A methionine on a strand of the phosphoribosyltransferase domain-containing protein from Mesorhizobium marks the site studied here, with a histidine and a tyrosine nearby. The binder is a three-helix miniprotein of 64 residues. All structures are computed, and each verdict reflects a prediction about the interface, not a measured affinity.

Target: MRVYFRAQYLTSAVGQMRRADYNATLLVHAVKGKSINSSQYAHVKIGGSSVMITDGNKDRAMDWFGEWAAQYVRAQGWGPKVLVPIPNRSAVIGSSAAPRTALIAHAVRRATSGAVVVADVLRWKRQLPKSTDIASRRPEVLLPDLVLTGKLPVGTVVLVDDVFTSGGHAVASAWRLADQLKIPSCVISCGRTLHEQLPDPFAVPDEELIIPKRP

Starting binder: SERKELIRELFEVQDKDPELFSEVWDETEEEMGNTDDLTYEEAQKQFLKRFREVLKRYRERLAQ

Computed backbone of the complex, before any changes:
């Protein structure tokens, strides 16, 4: 399964951070809905116009991500597409608010012409611990807490994520979708967690995610 | 701080006139050029001050 990334996401200090490295990190934060310090900003092109992103307009970063992501959704072939958000750690059963990754998926849908829907059907039974716990990132550990809350419509499934670290959430999601005989075509993620600078923080190579046998 | 106030000032310009903001931003980026030999804070501070100067020039031209 192919995974596409919009930007590097540096999880620790590396050498001298360039302006572009801070810009990439702040944009990923904005897409995740995290606060932006009042002494910082990001900058981006949206619809061909330069836009300053601060805490006050950070939701616009989802439009930036959606405009880029739309090309990869269209590239999954002709016919209807089903965007399935990978639930963020607080997207639990019974929550009334849409998960952040569902909002991100809707931004991708808005930017994509044609027959595209968001199927916000994945939830956690309980809130997950923060992703710094390596054991909690293994897909076989995640799977028992991950549930489908509805039926997927007909169409090519694309998984949508905010940040990709080890792929454990994506693998667990793919295993759950197999319960409805669905195989995701790809994953589209905003940030790729890295420990070293890329030459261009916005030119992140795509990856192959191997889906292991379900335990 | 001065940096926080400059950021707020730029955001207000963007909110009121996004097309002007985009044009001034693009010209400011071009004038700044490569900033890889500056710290993030130095590059940001220089950018914000230069943006204000470029904005003043644009407003003066539009008032003619």
């Amino acid at each position: 399964m192919r995974v596409y990334f919009r930007a590097q996401y540096l999880t620790s200090a590396v050498g001298q951070m360039r302006r572009a490295d801070y810009n990439a990190t702040l944009l990923v934060h904005a897409v995740k809905g995290k606060s932006i310090n009042s002494s910082q900003y990001a900058h981006v092109k949206i619809g061909g116009s330069s836009v300053m992103i601060t805490d006050g307009n950070k939701d616009r970063a989802m439009d930036w991500f959606g405009e880029w992501a739309a090309q990869y959704v269209r590239a999954q072939g002709w016919g209807p597409k089903v965007l399935v958000p990978i639930p963020n750690r607080s997207a639990v059963i019974g929550s009334s608010a849409a998960p952040r990754t569902a909002l991100i998926a809707h931004a991708v849908r808005r930017a994509t012409s044609g027959a595209v829907v968001v199927a916000d059907v994945l939830r956690w039974k309980r809130q997950l611990p923060k992703s710094t716990d390596i054991a909690s990132r293994r897909p076989e550990v995640l799977l028992p807490d991950l549930v489908l809350t509805g039926k997927l419509p007909v169409g090519t499934v694309v998984l949508v994520d905010d940040v990709f670290t080890s792929g454990g959430h994506a693998v667990a999601s793919a295993w759950r979708l197999a319960d409805q005989l669905k195989i995701p075509s790809c994953v589209i993620s905003c940030g790729r967690t890295l420990h070293e600078q890329l030459p261009d923080p916005f030119a992140v190579p795509d990856e192959e995610l191997i889906i292991p046998k379900r335990p | 701080s001065e940096r926080k106030e400059l950021i707020r000032e730029l955001f207000e310009v963007q909110d009121k006139d996004p097309e002007l903001f985009s044009e001034v931003w693009d010209e400011t980026e071009e004038e700044m050029g490569n900033t890889d030999d500056l710290t993030y804070e130095e590059a940001q501070k220089q950018f914000l001050k230069r943006f204000r100067e470029v904005l003043k020039r644009y407003r003066e031209r539009l008032a003619q």

Each mutant is built on and compared with the template, the best design so far. Changes always refer to the binder.

## Mutant 1

What does F21M, in helix 2, do to the starting design?

Prediction: The mutant is a far poorer predicted binder. F21 rests against target M52, which the new methionine only grazes. A broad ring probably covers that side chain better than a flexible chain does.

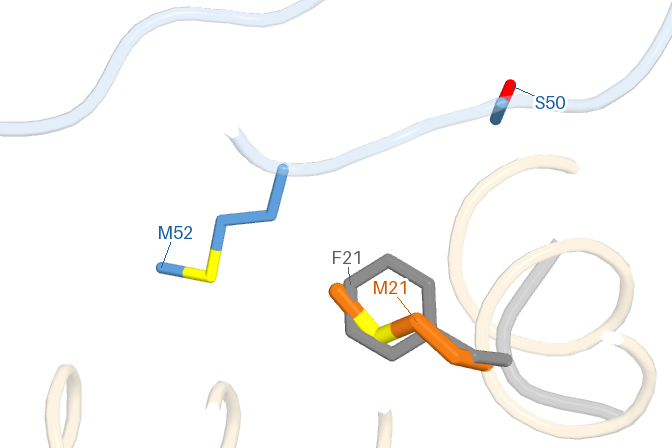
F21M beside target S50 and M52, with the old side chain gray, the new one orange and target residues blue. Each close-up shows one of several predicted models, with close polar atoms joined by dashes; the text goes by what most predictions agree on, which may be fewer bonds.

## Mutant 2

How does K4P/I7R, in helix 1, compare?

Prediction: It is a much poorer predicted binder. P4 loses the lysine's packing on target S38 and S39. R7 hydrogen-bonds to the target S38 backbone but gives up the isoleucine's contacts with target S39, Q40 and Y41, and binder F11 leaves target T54 and N57. Proline may also disturb the helix, so either change could be responsible.

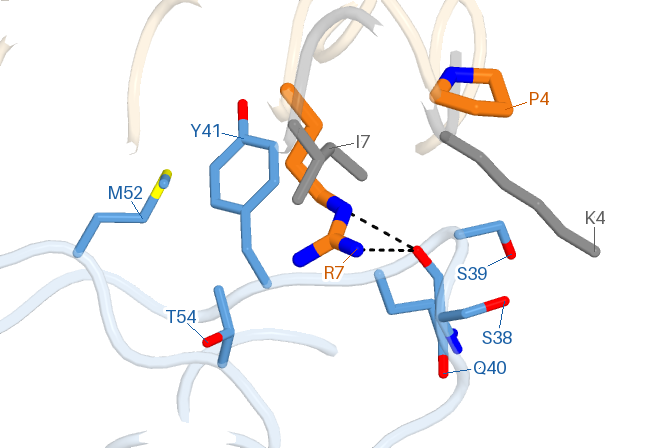
K4P/I7R near target S38, S39, Y41, M52 and T54.

## Mutant 3

What follows from F11M, in helix 1?

Prediction: This gives a better predicted binder and becomes the template. M11 keeps the phenylalanine's packing on target T54 and N57 and also reaches target M52. Here a flexible hydrophobic chain seems to fit better than a rigid ring.

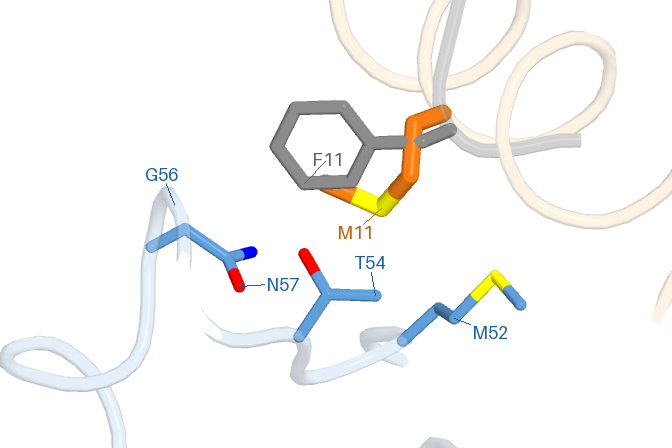
F11M with target M52, T54, G56 and N57.

## Mutant 4

How does Q14I/F47M, in helices 1 and 3, fare?

Prediction: The pair makes a poorer predicted binder. Q14 hydrogen-bonds to the backbone of target M52 and packs on target V51, and isoleucine does neither. M47 trades a faint touch on target Y41 for packing on target R19. The lost hydrogen bond is a plausible cause, though this pair cannot establish it.

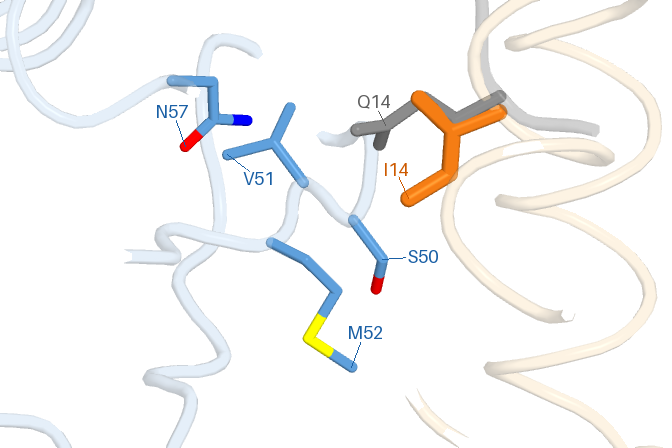
Q14I beside target S50, V51, M52 and N57.

## Mutant 5

What happens with K4A, early in helix 1?

Prediction: Predicted binding is about the same, and the template stays. Alanine loses the lysine's hydrogen bond to target S38 but still touches that residue, suggesting that the bond contributes little.

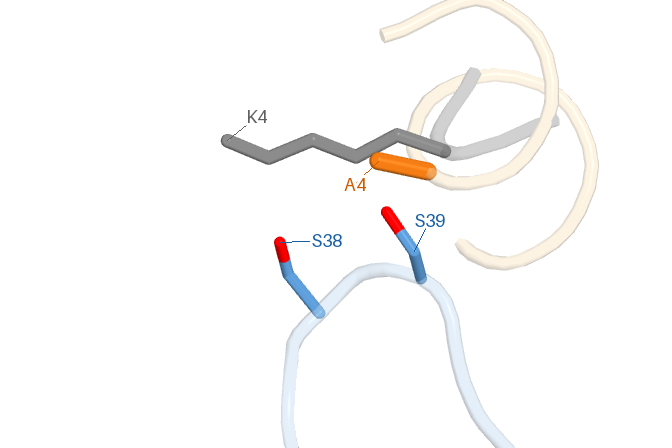
K4A next to target S38 and S39.

## Mutant 6

What is the effect of L48K, in helix 3?

Prediction: A poorer predicted binder results. L48 packs on target Y41, whereas lysine finds no lasting contact, and binder I7 slips off target M52. A charged side chain probably suits this aromatic neighbor less well.

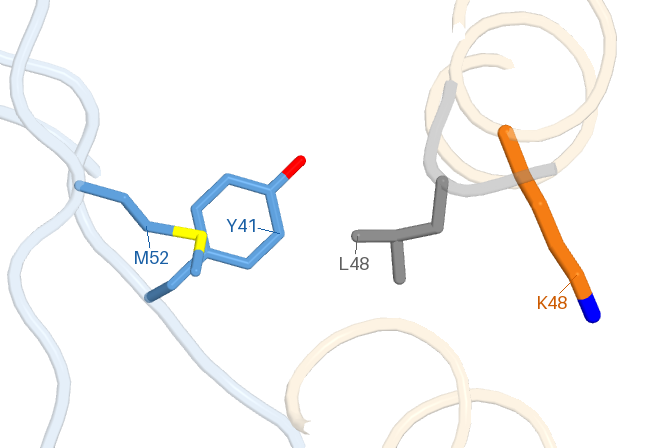
L48K with target Y41 and M52.

## Mutant 7

How does K4R, back in helix 1, compare?

Prediction: It is an equally good predicted binder, or nearly so, and is not kept. Arginine preserves the positive charge, the hydrogen bond to target S38 and the packing there.

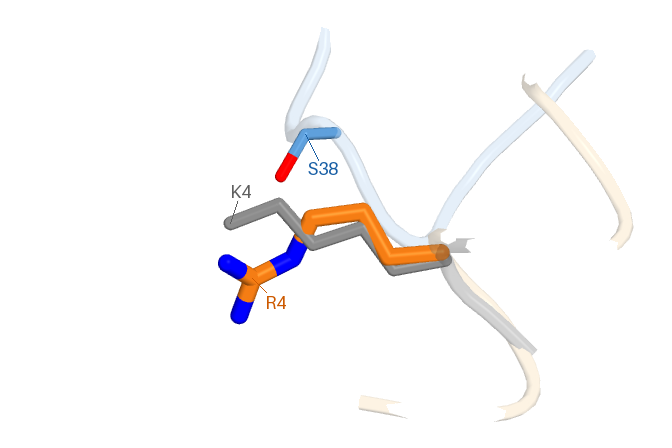
K4R beside target S38.

## Mutant 8

What does F21Y/F47E, in helices 2 and 3, do?

Prediction: The mutant is a better predicted binder and takes over as template, retaining M11. Y21 keeps a ring on target M52 and adds packing and a hydrogen bond to target H43. Where F47 hardly met target Y41, E47 packs and hydrogen-bonds there and forms a salt bridge with target R19. Both changes supply complementary polar groups, so neither earns sole credit.

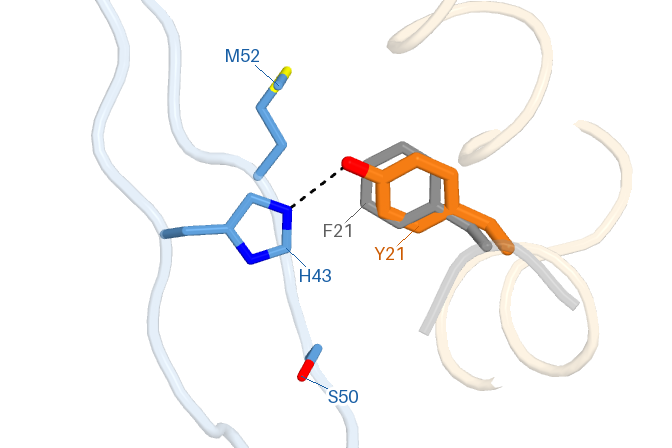
F21Y with target H43, S50 and M52.

## Mutant 9

How does M11N/W25Y, in helices 1 and 2, fare?

Prediction: It is a poorer predicted binder. N11 hydrogen-bonds to target T54 but leaves target M52 and N57. Y25 holds target H43 while losing the tryptophan's packing on target Y41, S50 and M52. Reduced hydrophobic cover at either position may explain the decline.

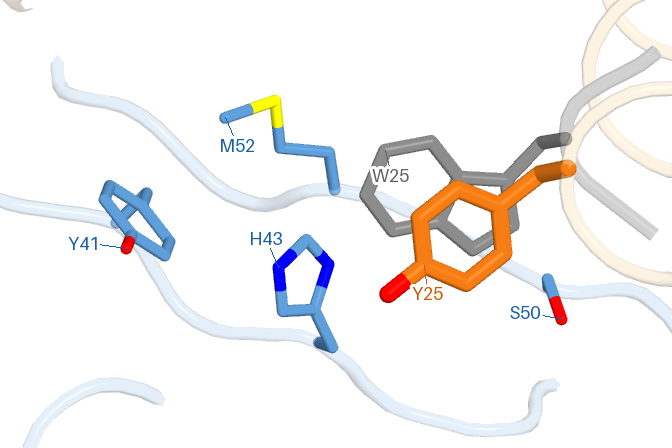
W25Y against target Y41, H43, S50 and M52.

## Mutant 10

What comes of L10W/M11F, in helix 1?

Prediction: This is a far poorer predicted binder. W10 extends the leucine's contact with target M52 to target Y41 and H43, but F11 loses target M52, and binder S22 stops packing on target S49 and S50. The reversion undoes an earlier gain, and the added bulk may also shift the helices.

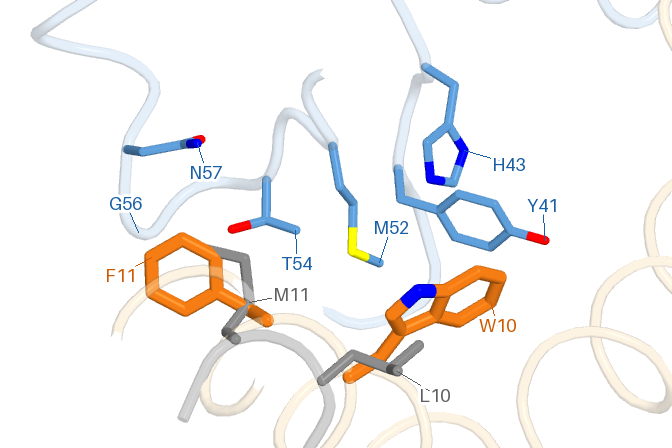
L10W/M11F near target Y41, H43, M52, T54 and N57.

## Mutant 11

What about R3L/D26G, in helices 1 and 2?

Prediction: Together they make a much poorer predicted binder. L3 removes a positive charge near target R19, but swaps a hydrogen bond to the target S39 backbone for simple packing. G26 loses the aspartate's salt bridge with target K45 and hydrogen bond to target S50. These losses, perhaps with glycine loosening the helix, appear to outweigh any relief from repulsion.

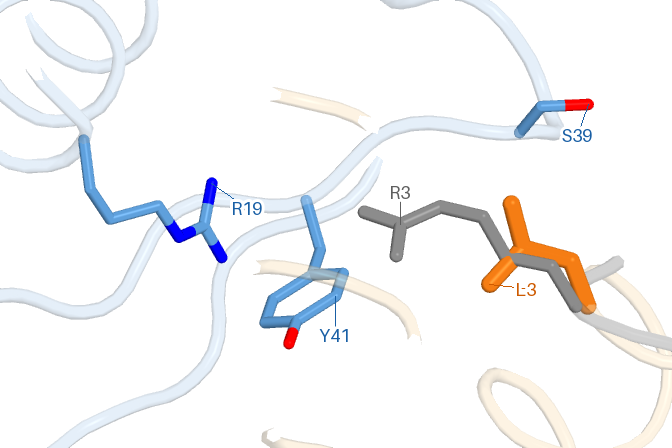
R3L near target R19, S39 and Y41.

## Mutant 12

How does Y21F/W25Y, in helix 2, compare?

Prediction: Predicted binding barely changes, and the template stands. Both hydrogen bonds to target H43 disappear, yet both rings still lie on target M52, and Y25 packs on target H43. Aromatic cover seems to matter more than those bonds. This hints that E47 helped mutant 8 and that N11 hurt mutant 9.

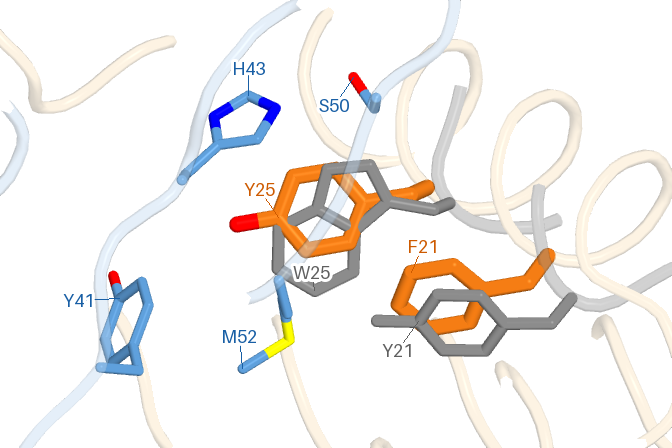
Y21F/W25Y with target Y41, H43, S50 and M52.

## Mutant 13

What does Q14I, in helix 1, do alone?

Prediction: It yields a far poorer predicted binder. Isoleucine still touches target M52 but loses the hydrogen bond to its backbone and the packing on target V51. An exposed strand backbone probably needs a polar partner, which glutamine's amide supplies.

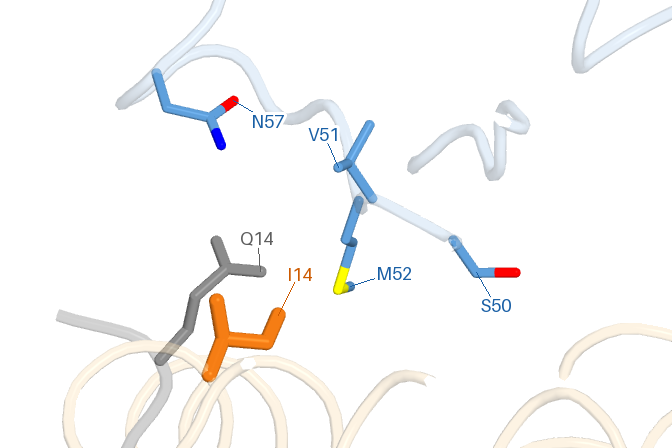
Q14I near target S50, V51, M52 and N57.

## Mutant 14

How does Y21G/L38F, in helix 2 and the following loop, fare?

Prediction: The result is a much poorer predicted binder. G21 abandons target H43 and M52. L38 has a main-chain hydrogen bond with target R19, whereas F38 merely brushes target Q16, and binder D36 parts from target A20. Losing the ring echoes mutant 1, but the disturbed loop may contribute too.

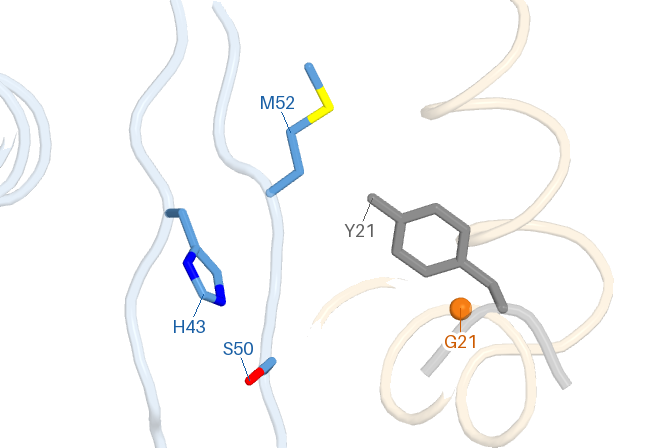
Y21G beside target H43, S50 and M52.

## Mutant 15

What is the effect of Y40L, in helix 3?

Prediction: The mutant is a comparable predicted binder and is not adopted. Like the tyrosine, leucine packs on target R19 and Y22, so a ring seems unnecessary. A new main-chain hydrogen bond with target M17 brings no evident gain.

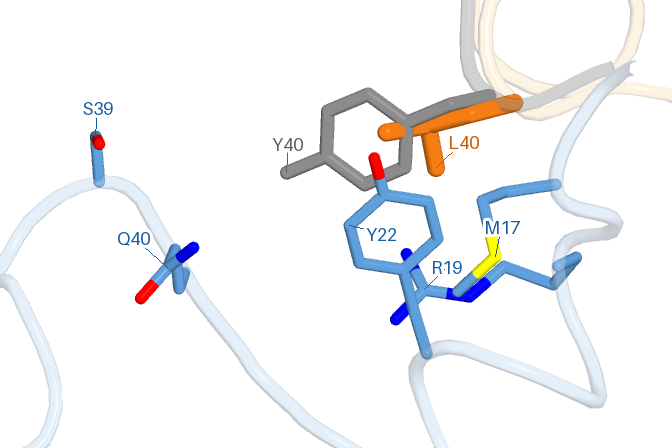
Y40L with target M17, R19 and Y22.

## Mutant 16

And Y40I, at the same position?

Prediction: It is neither a better nor a poorer predicted binder, so the template remains. Isoleucine keeps the packing on target R19 and Y22 and adds the same bond to target M17. This spot apparently accepts several hydrophobic shapes.

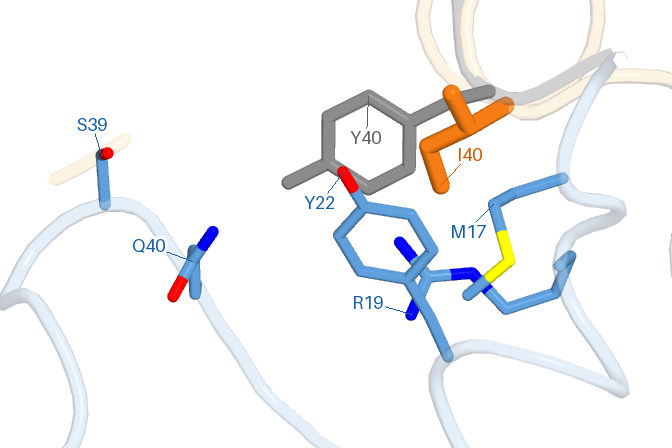
Y40I with target M17, R19 and Y22.

## Mutant 17

What follows from R3N/S22L, in helices 1 and 2?

Prediction: This is a far poorer predicted binder. In the template, R3 hydrogen-bonds to the target S39 backbone, while S22 nestles against target S49 and S50 and bonds to the latter's backbone. The mutant cannot be placed reliably on the target, so contacts cannot explain the result.

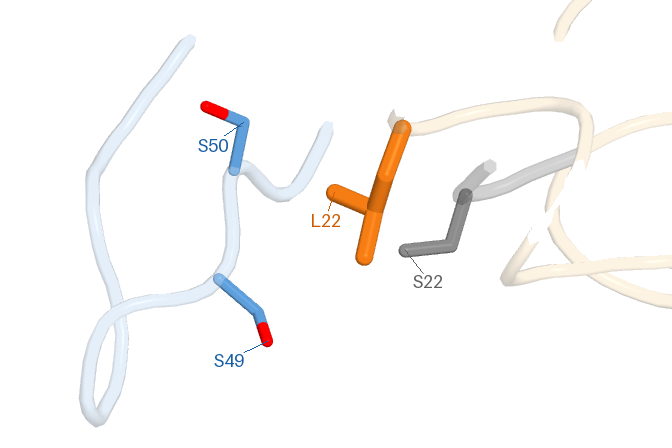
S22L near target S49 and S50.

## Mutant 18

How does I7L/S22W, in helices 1 and 2, compare?

Prediction: The pair gives a much poorer predicted binder. L7 keeps target S39 and adds target Y41. W22 retains the bond to the target S50 backbone and spreads over target H43, V51 and M52, but leaves target S49. Meanwhile binder W25 loses target S50, and binder R3 loses its hydrogen bond. Crowding by tryptophan is plausible, although it is not tested alone.

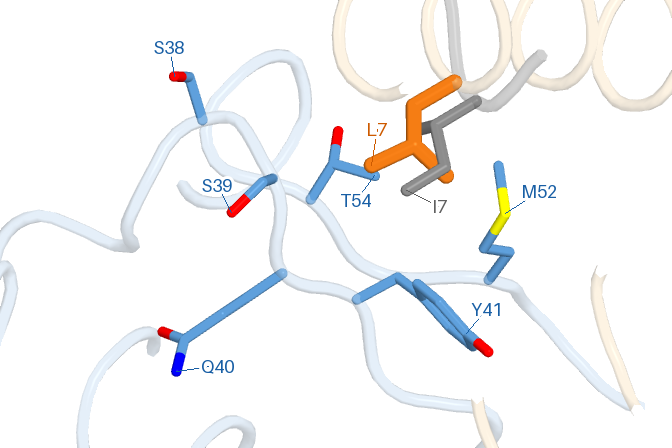
I7L near target S39, Y41 and M52.

## What the target wants

The best design is mutant 8, which carries F11M/F21Y/F47E and is a far better predicted binder than the start.

Final binder: SERKELIRELMEVQDKDPELYSEVWDETEEEMGNTDDLTYEEAQKQELKRFREVLKRYRERLAQ

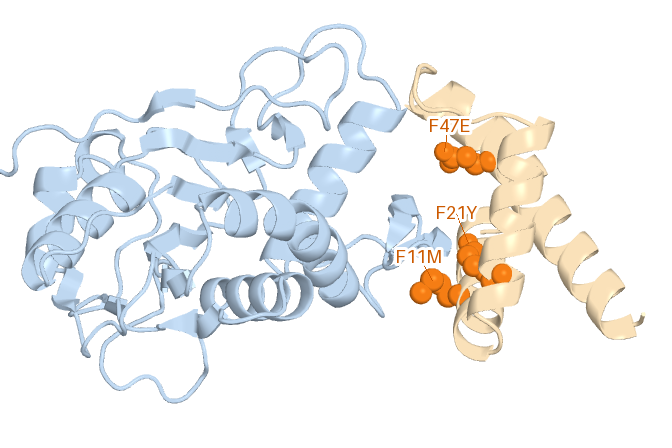
The final complex, with the target pale blue, the binder pale orange and the changed side chains as orange spheres.

The predictions favor hydrophobic cover around target M52, from binder L10, a flexible M11 and aromatic rings at 21 and 25. They also favor a polar partner for the target strand's backbone, above all binder Q14. Binder E47 and D26 pair with target R19 and K45, and a small S22 fits beside target S50, although these positions are changed only in combination. Binder position 48 prefers leucine to lysine, while position 4 accepts lysine, arginine or alanine, and position 40 accepts tyrosine, leucine or isoleucine.

The changes to avoid are removing the ring at 21, making 14 hydrophobic and putting lysine at 48. With less certainty, the predictions also disfavor bulky residues at 10 and 22, and proline or glycine within the helices.